The target is the cytotoxic translational repressor of a bacterial toxin-antitoxin stability system.

Target sequence: MYVVRLTRQAEKQKEKLPEKVKGALLFLLHEISRSGPVRGDWTNYGKLAPKRHHCHIKKGKPTYIAVWQEMGGEVRLVEITYVGTHEKAPY

Starting antibody Fv, numbered sequentially along each chain: VH: QVQLQQSGPRLVRPSQTLSLTCAISGDSITASMTLWNWIRQSPSRGLEWLGYTYYRSSWKNDYAVSVKSRITVNPDTSRNQFTLQLNSVTPEDTALYYCARMQVQDSNLYWGQGTLVTVSS VL: QSALTQPASVSGSPGQSITISCTGTSSDFGIGGFVSWYQQHPDKAPKVLLYWVKKRASGVSSRFSGSKSGNTASLTISGLQAEDQADYHCSSVDSRLRWVFGGGTKLTVL

This is the structural model for those sequences.
Amino acid sequence: MYVVRLTRQAEKQKEKLPEKVKGALLFLLHEISRSGPVRGDWTNYGKLAPKRHHCHIKKGKPTYIAVWQEMGGEVRLVEITYVGTHEKAPY
Amino acid sequence: QVQLQQSGPRLVRPSQTLSLTCAISGDSITASMTLWNWIRQSPSRGLEWLGYTYYRSSWKNDYAVSVKSRITVNPDTSRNQFTLQLNSVTPEDTALYYCARMQVQDSNLYWGQGTLVTVSS
Amino acid sequence: QSALTQPASVSGSPGQSITISCTGTSSDFGIGGFVSWYQQHPDKAPKVLLYWVKKRASGVSSRFSGSKSGNTASLTISGLQAEDQADYHCSSVDSRLRWVFGGGTKLTVL
């Protein structure tokens, strides 16, 4: 089981999301917490770096995506570092 | 349009297993972002969530702590239905049982018709 | 017992507005915004009124509105009508992503 947190910036981004996108994000957080950071069954899932991941959480115009990072240390910690439109994605 | 049709016995003796079935039409049990729930209602406890199953690559479950040792929720993809099994029932398990489709991304929440189950000698 | 606290009963006269509260801990509301309200008439299954705190389900009158401040969510019914007499339930998703319900509120229309 993983501990999942949002960065301060990602928390602010989450609050601005449409309700349906928040629901999709909730499912993603749930699955990362239970089964880990590799989410190959999510649309357009890929690794941006060995411990940095992304996927599409809501397809559309605009498309919404999430980016998360595995954190080193003694705890299995994953941080959501970005949630928002694909257009503004940090990659 | 989604419909949920419940079936199962209405009288169960103490210590036996309560089994209920929820048949789904108008949607697939493997639908994305969809939770297939069992919820019960009694005068003493109100609405009580019991557990759900959902599909993403594999079947996932979660159960209420109060019943976790006795409950199983099983999907059946070939029949597009899911079941509740609650073992070792007592009269305190007497309740009106509902299956429910809960979808996070859509506005449509659908409940089955309800099944009143009495646990009594 | 439920994790969310609702008043056991409320009453109002036709044409008035009433509010039903639903209080929990921050853990009970988890990520927040995942609050739903259900109406239940006698011998009927619950029917969703509101979800995501304040979004009305399809076909639900604008007389029903919702809000949340801190750890208290509220359902407000304006222009109270006889057919509003029913039980009302709130629900949320807690910080462990499990569903929780309020104890329910019986609304009597006088």
């Amino acid at each position: 089981m993983y501990v999942v947190r949002l960065t301060r910036q990602a928390e602010k981004q989450k609050e601005k999301l449409p309700e349906k996108v928040k629901g999709a994000l909730l499912f993603l957080l749930h699955e990362i917490s239970r089964s880990g950071p590799v989410r190959g069954d999510w649309t357009n899932y890929g690794k941006l770096a060995p411990k940095r991941h992304h996927c599409h959480i809501k397809k559309g115009k605009p498309t919404y995506i999430a980016v998360w990072q595995e954190m080193g240390g003694e705890v299995r910690l994953v941080e959501i570092t970005y949630v928002g439109t694909h257009e503004k994605a940090p990659y | 349009q989604v419909q949920l049709q419940q079936s199962g016995p209405r009288l169960v003796r103490p210590s036996q297993t309560l089994s209920l079935t929820c048949a789904i039409s108008g949607d697939s049990i493997t639908a994305s972002m969809t939770l297939w729930n069992w919820i019960r209602q009694s005068p003493s406890r109100g609405l009580e969530w019991l557990g759900y199953t959902y599909y993403r690559s594999s079947w996932k479950n979660d159960y209420a702590v109060s019943v976790k040792s006795r409950i199983t929720v099983n999907p059946d993809t070939s029949r597009n239905q899911f079941t509740l099994q609650l073992n070792s029932v007592t009269p305190e398990d007497t309740a009106l049982y509902y299956c429910a489709r809960m979808q996070v991304q859509d506005s449509n929440l659908y409940w089955g018709q309800g099944t009143l189950v009495t646990v009594s000698s | 017992q439920s994790a969310l606290t609702q008043p056991a009963s409320v009453s109002g006269s036709p044409g008035q507005s009433i509010t039903i509260s639903c209080t929990g801990t921050s853990s009970d509301f988890g990520i927040g915004g995942f609050v739903s309200w259900y109406q239940q008439h006698p011998d009927k299954a619950p029917k969703v009124l509101l979800y995501w705190v304040k979004k009305r389900a399809s076909g639900v009158s604008s007389r029903f509105s919702g809000s949340k401040s801190g750890n208290t969510a509220s359902l407000t019914i304006s222009g109270l009508q006889a057919e509003d007499q029913a039980d009302y339930h709130c629900s949320s998703v807690d910080s462990r992503l499990r569903w929780v319900f309020g104890g329910g509120t019986k609304l009597t229309v006088l």

All structures and outcomes here are computed predictions rather than measurements, and real binding may differ.

## Variant 1: heavy Arg56

In CDR-H2, heavy Arg56 forms a salt bridge with target Glu31, hydrogen-bonds to the Asp41 backbone and rests against Trp42. What does p.Arg56His do?

Prediction: The substitution is predicted to strengthen binding, and this variant becomes the template. Histidine nestles among target Phe27, Glu31, Asp41 and Trp42, while heavy Leu35 loses touch with Phe27. A compact ring probably fits this partly aromatic site well enough to outweigh the lost salt bridge.

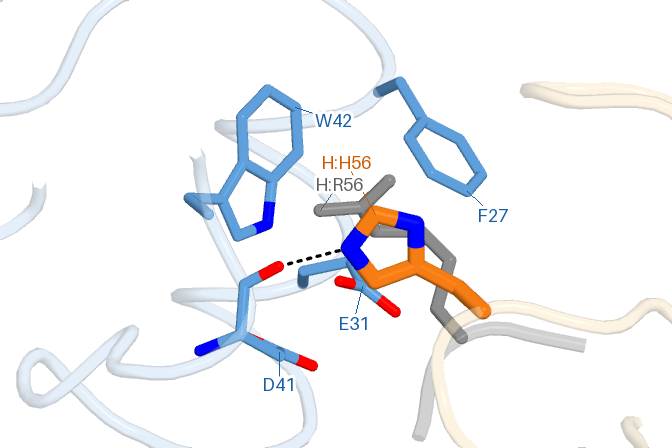
Heavy p.Arg56His, with the old side chain in gray, the new one in orange and target Phe27, Glu31, Asp41 and Trp42 in blue. Throughout, dashed lines are the polar contacts of just the one model drawn; only those that persist from model to model count as bonds in the text.

## Variant 2: light Leu97

Light Leu97, in CDR-L3, lies against target Leu26 and His30. How does the design respond to p.Leu97Pro?

Prediction: The change is predicted to be neutral, so the template keeps leucine. The pose shifts, proline meets target Ser33 and Arg34, and heavy Tyr52 replaces heavy Tyr54 in hydrogen-bonding to target His30. The gains and losses appear to cancel.

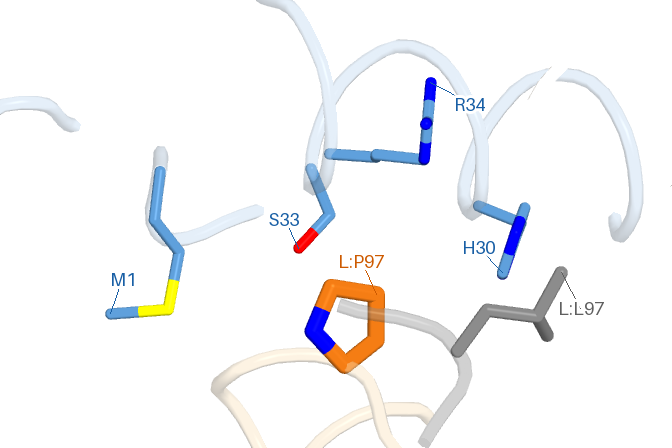
Light p.Leu97Pro near target His30, Ser33 and Arg34, with the old binder overlaid on the new pose.

## Variant 3: light Gly32

Light Gly32, in CDR-L1, has no consistent contact with the target. Does adding a side chain through p.Gly32Gln matter?

Prediction: It is expected neither to help nor to hurt, and the template stands. Glutamine reaches target Lys14, but heavy Asp106 loses its salt bridge to target Lys20, which may offset the new contact.

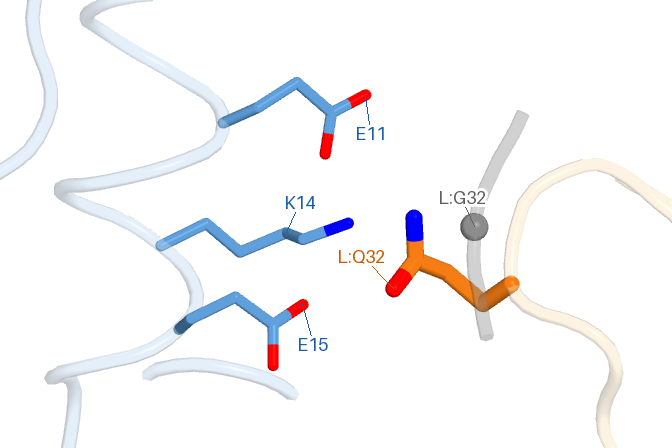
Light p.Gly32Gln beside target Glu11, Lys14 and Glu15.

## Variant 4: light Arg98

In the template, light Arg98 of CDR-L3 has no lasting partner on the target. What follows when p.Arg98Glu reverses its charge?

Prediction: The result is a predicted loss, and arginine stays. Glutamate does form a salt bridge with target Arg34. However, heavy Met33 leaves target Trp42, heavy Tyr54 loses its hydrogen bond to target His30, and heavy Asp106 parts from target Lys20. The new charge pair seems too little to repay those disruptions.

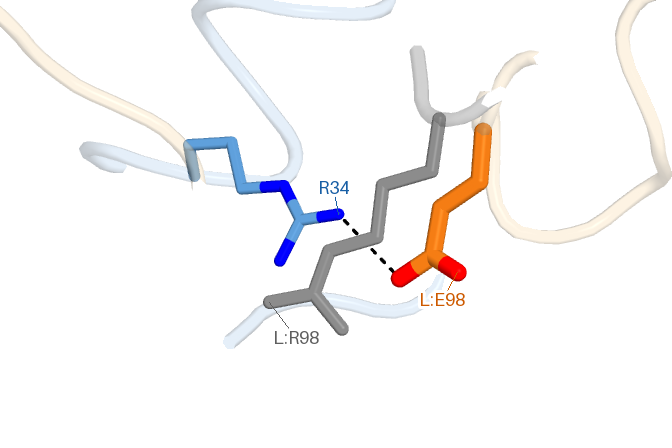
Light p.Arg98Glu with target Arg34.

## Variant 5: heavy Tyr52

Heavy Tyr52, in CDR-H2, only grazes target His30. What happens when p.Tyr52Leu removes its ring and hydroxyl?

Prediction: The substitution is predicted to be tolerated, without benefit, and is not kept. Leucine finds no stable contact, and heavy Tyr54 lets go of target His30. Heavy Asp62 may compensate by hydrogen-bonding to that histidine and settling against target Arg34.

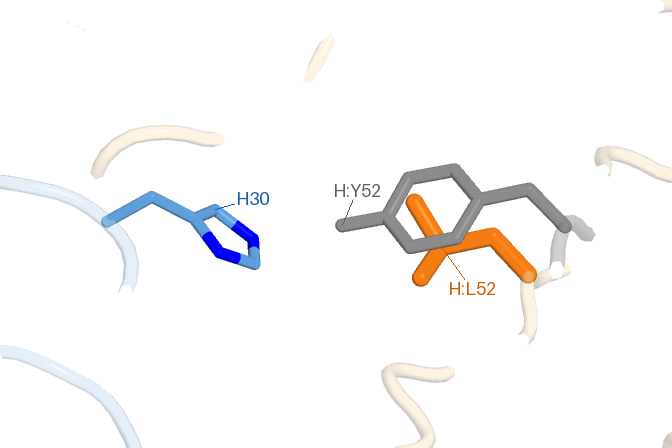
Heavy p.Tyr52Leu with target His30.

## Variant 6: light Leu97

Light Leu97 still touches target Leu26 and His30. How does the larger, aromatic side chain of p.Leu97Trp fare there?

Prediction: Tryptophan is predicted to weaken binding, so leucine remains. It touches both of those residues and adds target Phe27, but heavy Tyr54 no longer packs against target His30. The bulky ring may crowd a surface that the two antibody chains share.

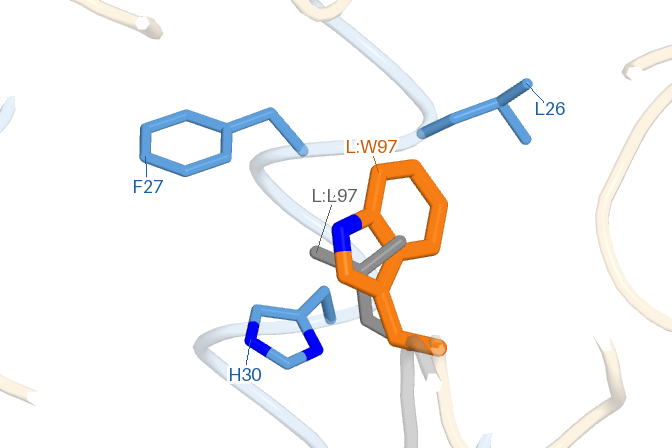
Light p.Leu97Trp beside target Leu26, Phe27 and His30.

## Variant 7: light Gly33 and Lys55

Neither light Gly33 in CDR-L1 nor light Lys55 in CDR-L2 reliably touches the target. What comes of combining p.Gly33Ser with p.Lys55Met?

Prediction: Together they are predicted to be neutral, and neither is carried forward. Serine hydrogen-bonds to target Glu19 and Lys22, while methionine finds no partner. Hydrogen bonds to exposed charged groups often just replace bonds to water, which could be the case here.

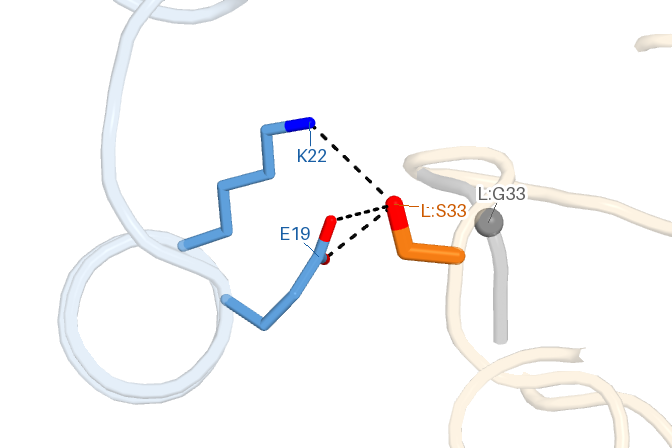
Light p.Gly33Ser near target Glu19 and Lys22, with the old binder overlaid on the new pose.

## Variant 8: heavy His56

Heavy His56 sits among target Phe27, Glu31, Asp41 and Trp42. What is the effect of exchanging its ring through p.His56Tyr?

Prediction: The exchange is predicted to be deleterious, and the template retains histidine. Tyrosine keeps the same neighbours and even adds a hydrogen bond to target Trp42, so the contacts do not explain the result.

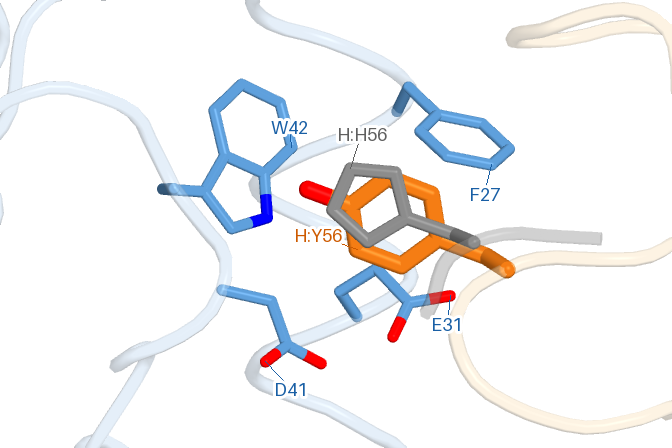
Heavy p.His56Tyr among target Phe27, Glu31, Asp41 and Trp42.

## Variant 9: heavy Asn61 and light Trp52

Heavy Asn61 in CDR-H2 brushes target Arg34, while light Trp52 in CDR-L2 has no persistent contact in this template. How do heavy p.Asn61Lys and light p.Trp52Met perform together?

Prediction: This is a large predicted loss, and both are dropped. Lysine makes a backbone hydrogen bond with target Arg34, and methionine touches target Glu19. Meanwhile heavy Tyr54 loses its hydrogen bond to target His30, and heavy His56 leaves target Asp41. A disturbed CDR-H2 may contribute, but neither substitution can be singled out.

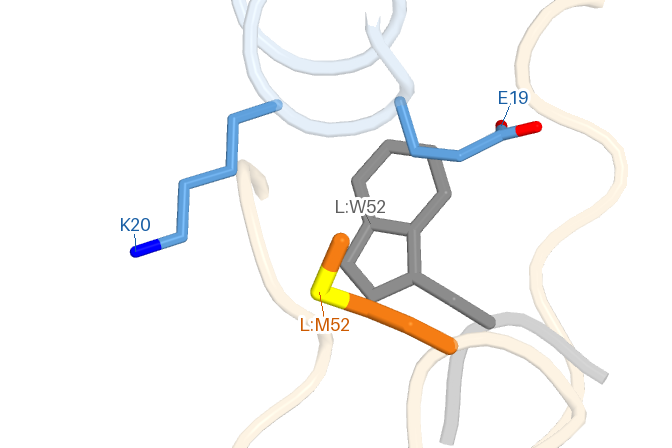
Light p.Trp52Met near target Glu19 and Lys20, with the old binder overlaid on the new pose.

## Variant 10: heavy Tyr54 and light Gly32

Heavy Tyr54, in CDR-H2, presses against target Phe27 and His30 and hydrogen-bonds to His30 and Glu31. Light Gly32 has no regular partner. Where do heavy p.Tyr54Gln and light p.Gly32Asn leave the design?

Prediction: The pair is predicted to be severely damaging, and the template is unchanged. The antibody can no longer be placed reliably on the target, so no new contacts can be described. Losing the tyrosine ring is a plausible cause, although the glycine substitution could also matter.

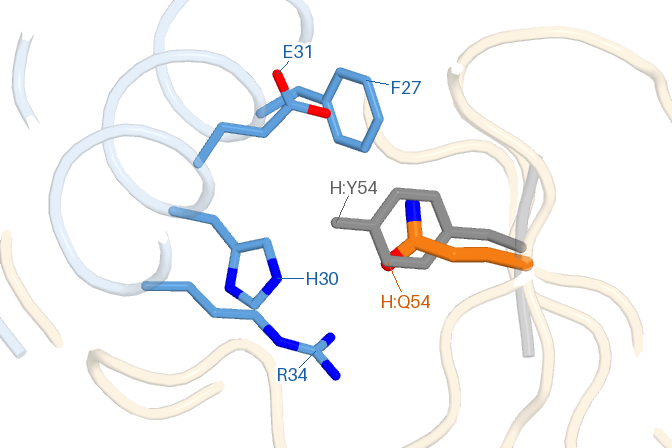
Heavy p.Tyr54Gln with target Phe27, His30, Glu31 and Arg34.

## Variant 11: light Gly33

Light Gly33 has no side chain and no firm hold on the target. What does p.Gly33Trp bring?

Prediction: It is expected to hurt, and is set aside. Tryptophan lies against target Lys14 and Leu25, with no contacts lost elsewhere. One possible explanation is that a large, greasy ring is poorly matched to the charged residues around it.

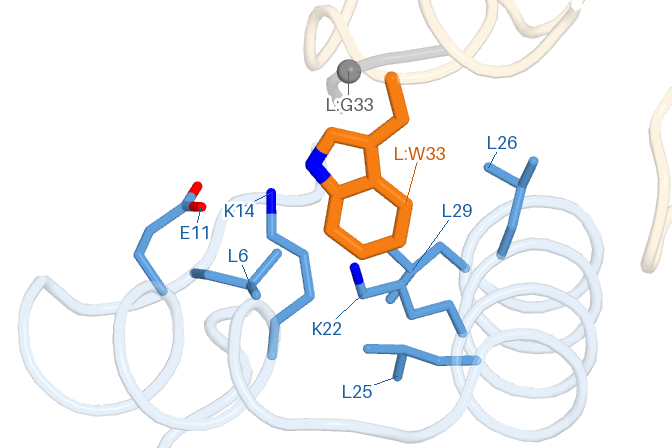
Light p.Gly33Trp with target residues including Glu11, Lys14, Lys22 and Leu25.

## Variant 12: heavy Gln105

Heavy Gln105, in CDR-H3, leans on target Lys20. What happens when p.Gln105Asp makes it shorter and acidic?

Prediction: A predicted gain makes this variant the new template. Aspartate sits against target Gly23 and forms a salt bridge with target Lys58. Heavy Lys60 also moves away from the like charge of target Arg39. Better electrostatics probably outweigh the lost contact between heavy Val104 and target Phe27.

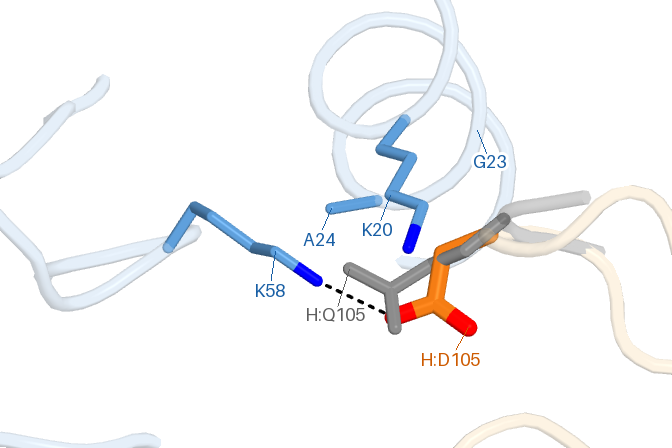
Heavy p.Gln105Asp with target Lys20, Gly23, Ala24 and Lys58.

## Variant 13: light Leu97

Light Leu97 now touches target Leu26, Phe27 and His30. How does p.Leu97Pro behave on this template?

Prediction: Here proline is predicted to weaken binding, and leucine is retained. Proline contacts target His30, Ser33 and Arg34, and the hydrogen bond to His30 again passes from heavy Tyr54 to heavy Tyr52. This time the salt bridge from heavy Asp105 to target Lys58 also breaks, which may be why a previously neutral substitution now carries a cost.

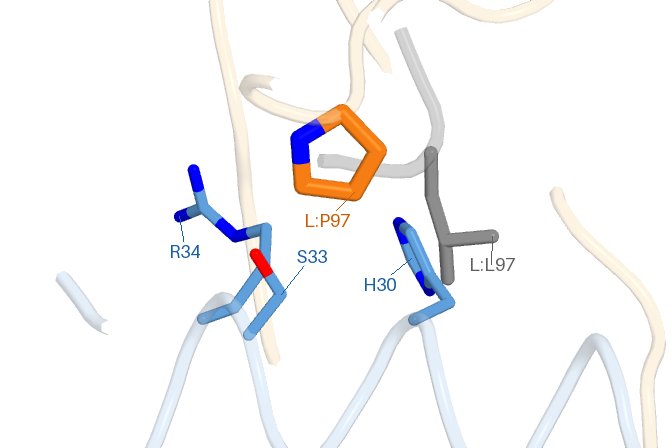
Light p.Leu97Pro near target His30, Ser33 and Arg34, with the old binder overlaid on the new pose.

## Variant 14: heavy Asp106

Heavy Asp106, in CDR-H3, makes only glancing contact with target Lys20. Does removing its charge through p.Asp106Ser make a difference?

Prediction: The substitution is predicted to be deleterious, so aspartate stays. Serine has no stable partner, heavy Asp105 loses its bridge to target Lys58, and heavy Lys60 again approaches target Arg39. The aspartate may help orient its loop toward the target's lysines despite little direct contact.

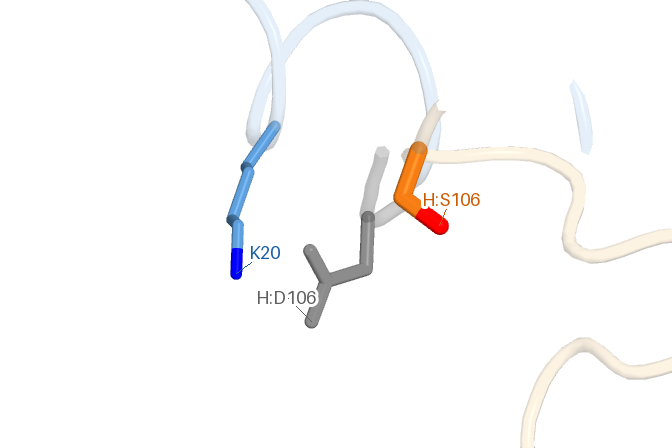
Heavy p.Asp106Ser with target Lys20.

## Variant 15: heavy Val104 and light Gly33

Heavy Val104, in CDR-H3, rests on target Gly23 and Leu26, and light Gly33 just skims target Glu19. What results from heavy p.Val104Ser together with light p.Gly33Asp?

Prediction: The combination is predicted to be advantageous and becomes the template. Serine keeps only the Gly23 contact, while aspartate forms salt bridges with target Lys14 and Lys22 despite the nearby negative charge of Glu11. The pose shifts, bringing heavy Leu35 onto target Phe27 and His30, and heavy Tyr52 takes over the hydrogen bond to His30 from heavy Tyr54. The salt bridges are an appealing explanation, but neither substitution is tested alone.

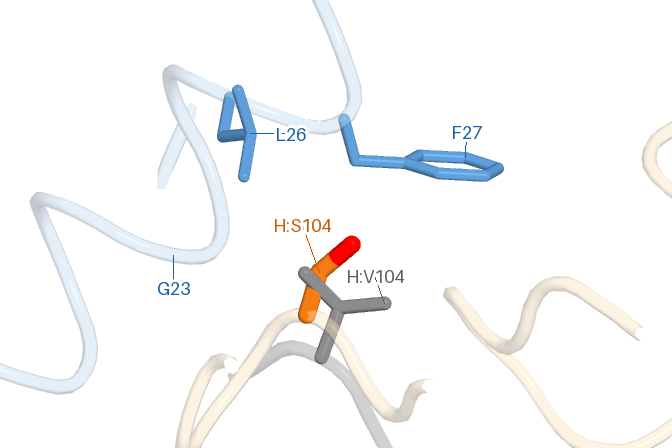
Heavy p.Val104Ser beside target Gly23, Leu26 and Phe27.

## Variant 16: heavy Asn61

Heavy Asn61 is at the edge of contact with target Arg34. What does a negative charge, introduced by p.Asn61Glu, do here?

Prediction: The effect is predicted to be neutral, and the template keeps asparagine. Glutamate likewise scarcely reaches the arginine, and heavy His56 loses a hydrogen bond to target Glu31. The opposite charges are probably too loosely paired to matter.

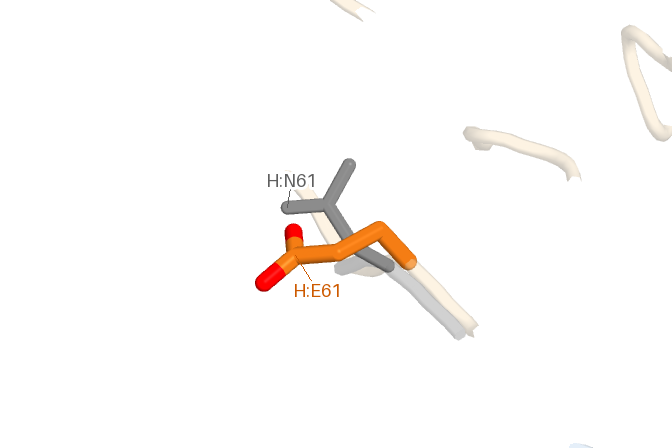
Heavy p.Asn61Glu, with no target residue close enough to be drawn.

## What the predictions favor

The best design overall is variant 15, a large predicted gain over the start, with a confidently modelled interface. It carries heavy p.Arg56His, p.Val104Ser and p.Gln105Asp, together with light p.Gly33Asp.

Final sequence: VH: QVQLQQSGPRLVRPSQTLSLTCAISGDSITASMTLWNWIRQSPSRGLEWLGYTYYHSSWKNDYAVSVKSRITVNPDTSRNQFTLQLNSVTPEDTALYYCARMQSDDSNLYWGQGTLVTVSS VL: QSALTQPASVSGSPGQSITISCTGTSSDFGIGDFVSWYQQHPDKAPKVLLYWVKKRASGVSSRFSGSKSGNTASLTISGLQAEDQADYHCSSVDSRLRWVFGGGTKLTVL

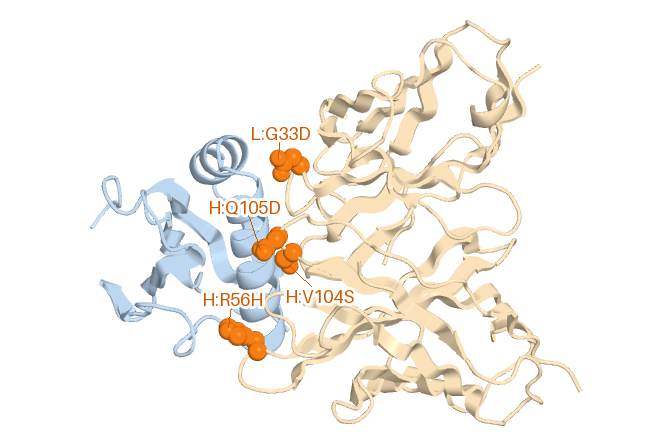
The final complex, with the target in pale blue, the binder in pale orange and side chains that differ from the start as orange spheres.

The modelled interface centres on the target's helical face bearing Leu26, Phe27, His30 and Glu31. Heavy Met33, Leu35, Tyr52, Tyr54 and Met102 cover it, along with light Phe34, Leu97 and Trp99. The predictions favor hydrophobic and aromatic side chains of the appropriate size here: histidine over arginine or tyrosine at heavy 56, and leucine over tryptophan or proline at light 97.

Around that core, they favor acidic side chains near the target's basic residues. Light Asp33 pairs with target Lys14 and Lys22, and heavy Asp62 with target Arg34. Aspartate is also preferred at heavy 105 and 106, although neither holds a steady contact in the final pose.

The predictions argue against tryptophan at light 33 and against adding a salt bridge at the expense of established contacts, as glutamate at light 98 appears to do. They also suggest caution in replacing heavy Tyr54 or light Trp52, or in placing lysine at heavy 61, though that evidence comes only from paired substitutions.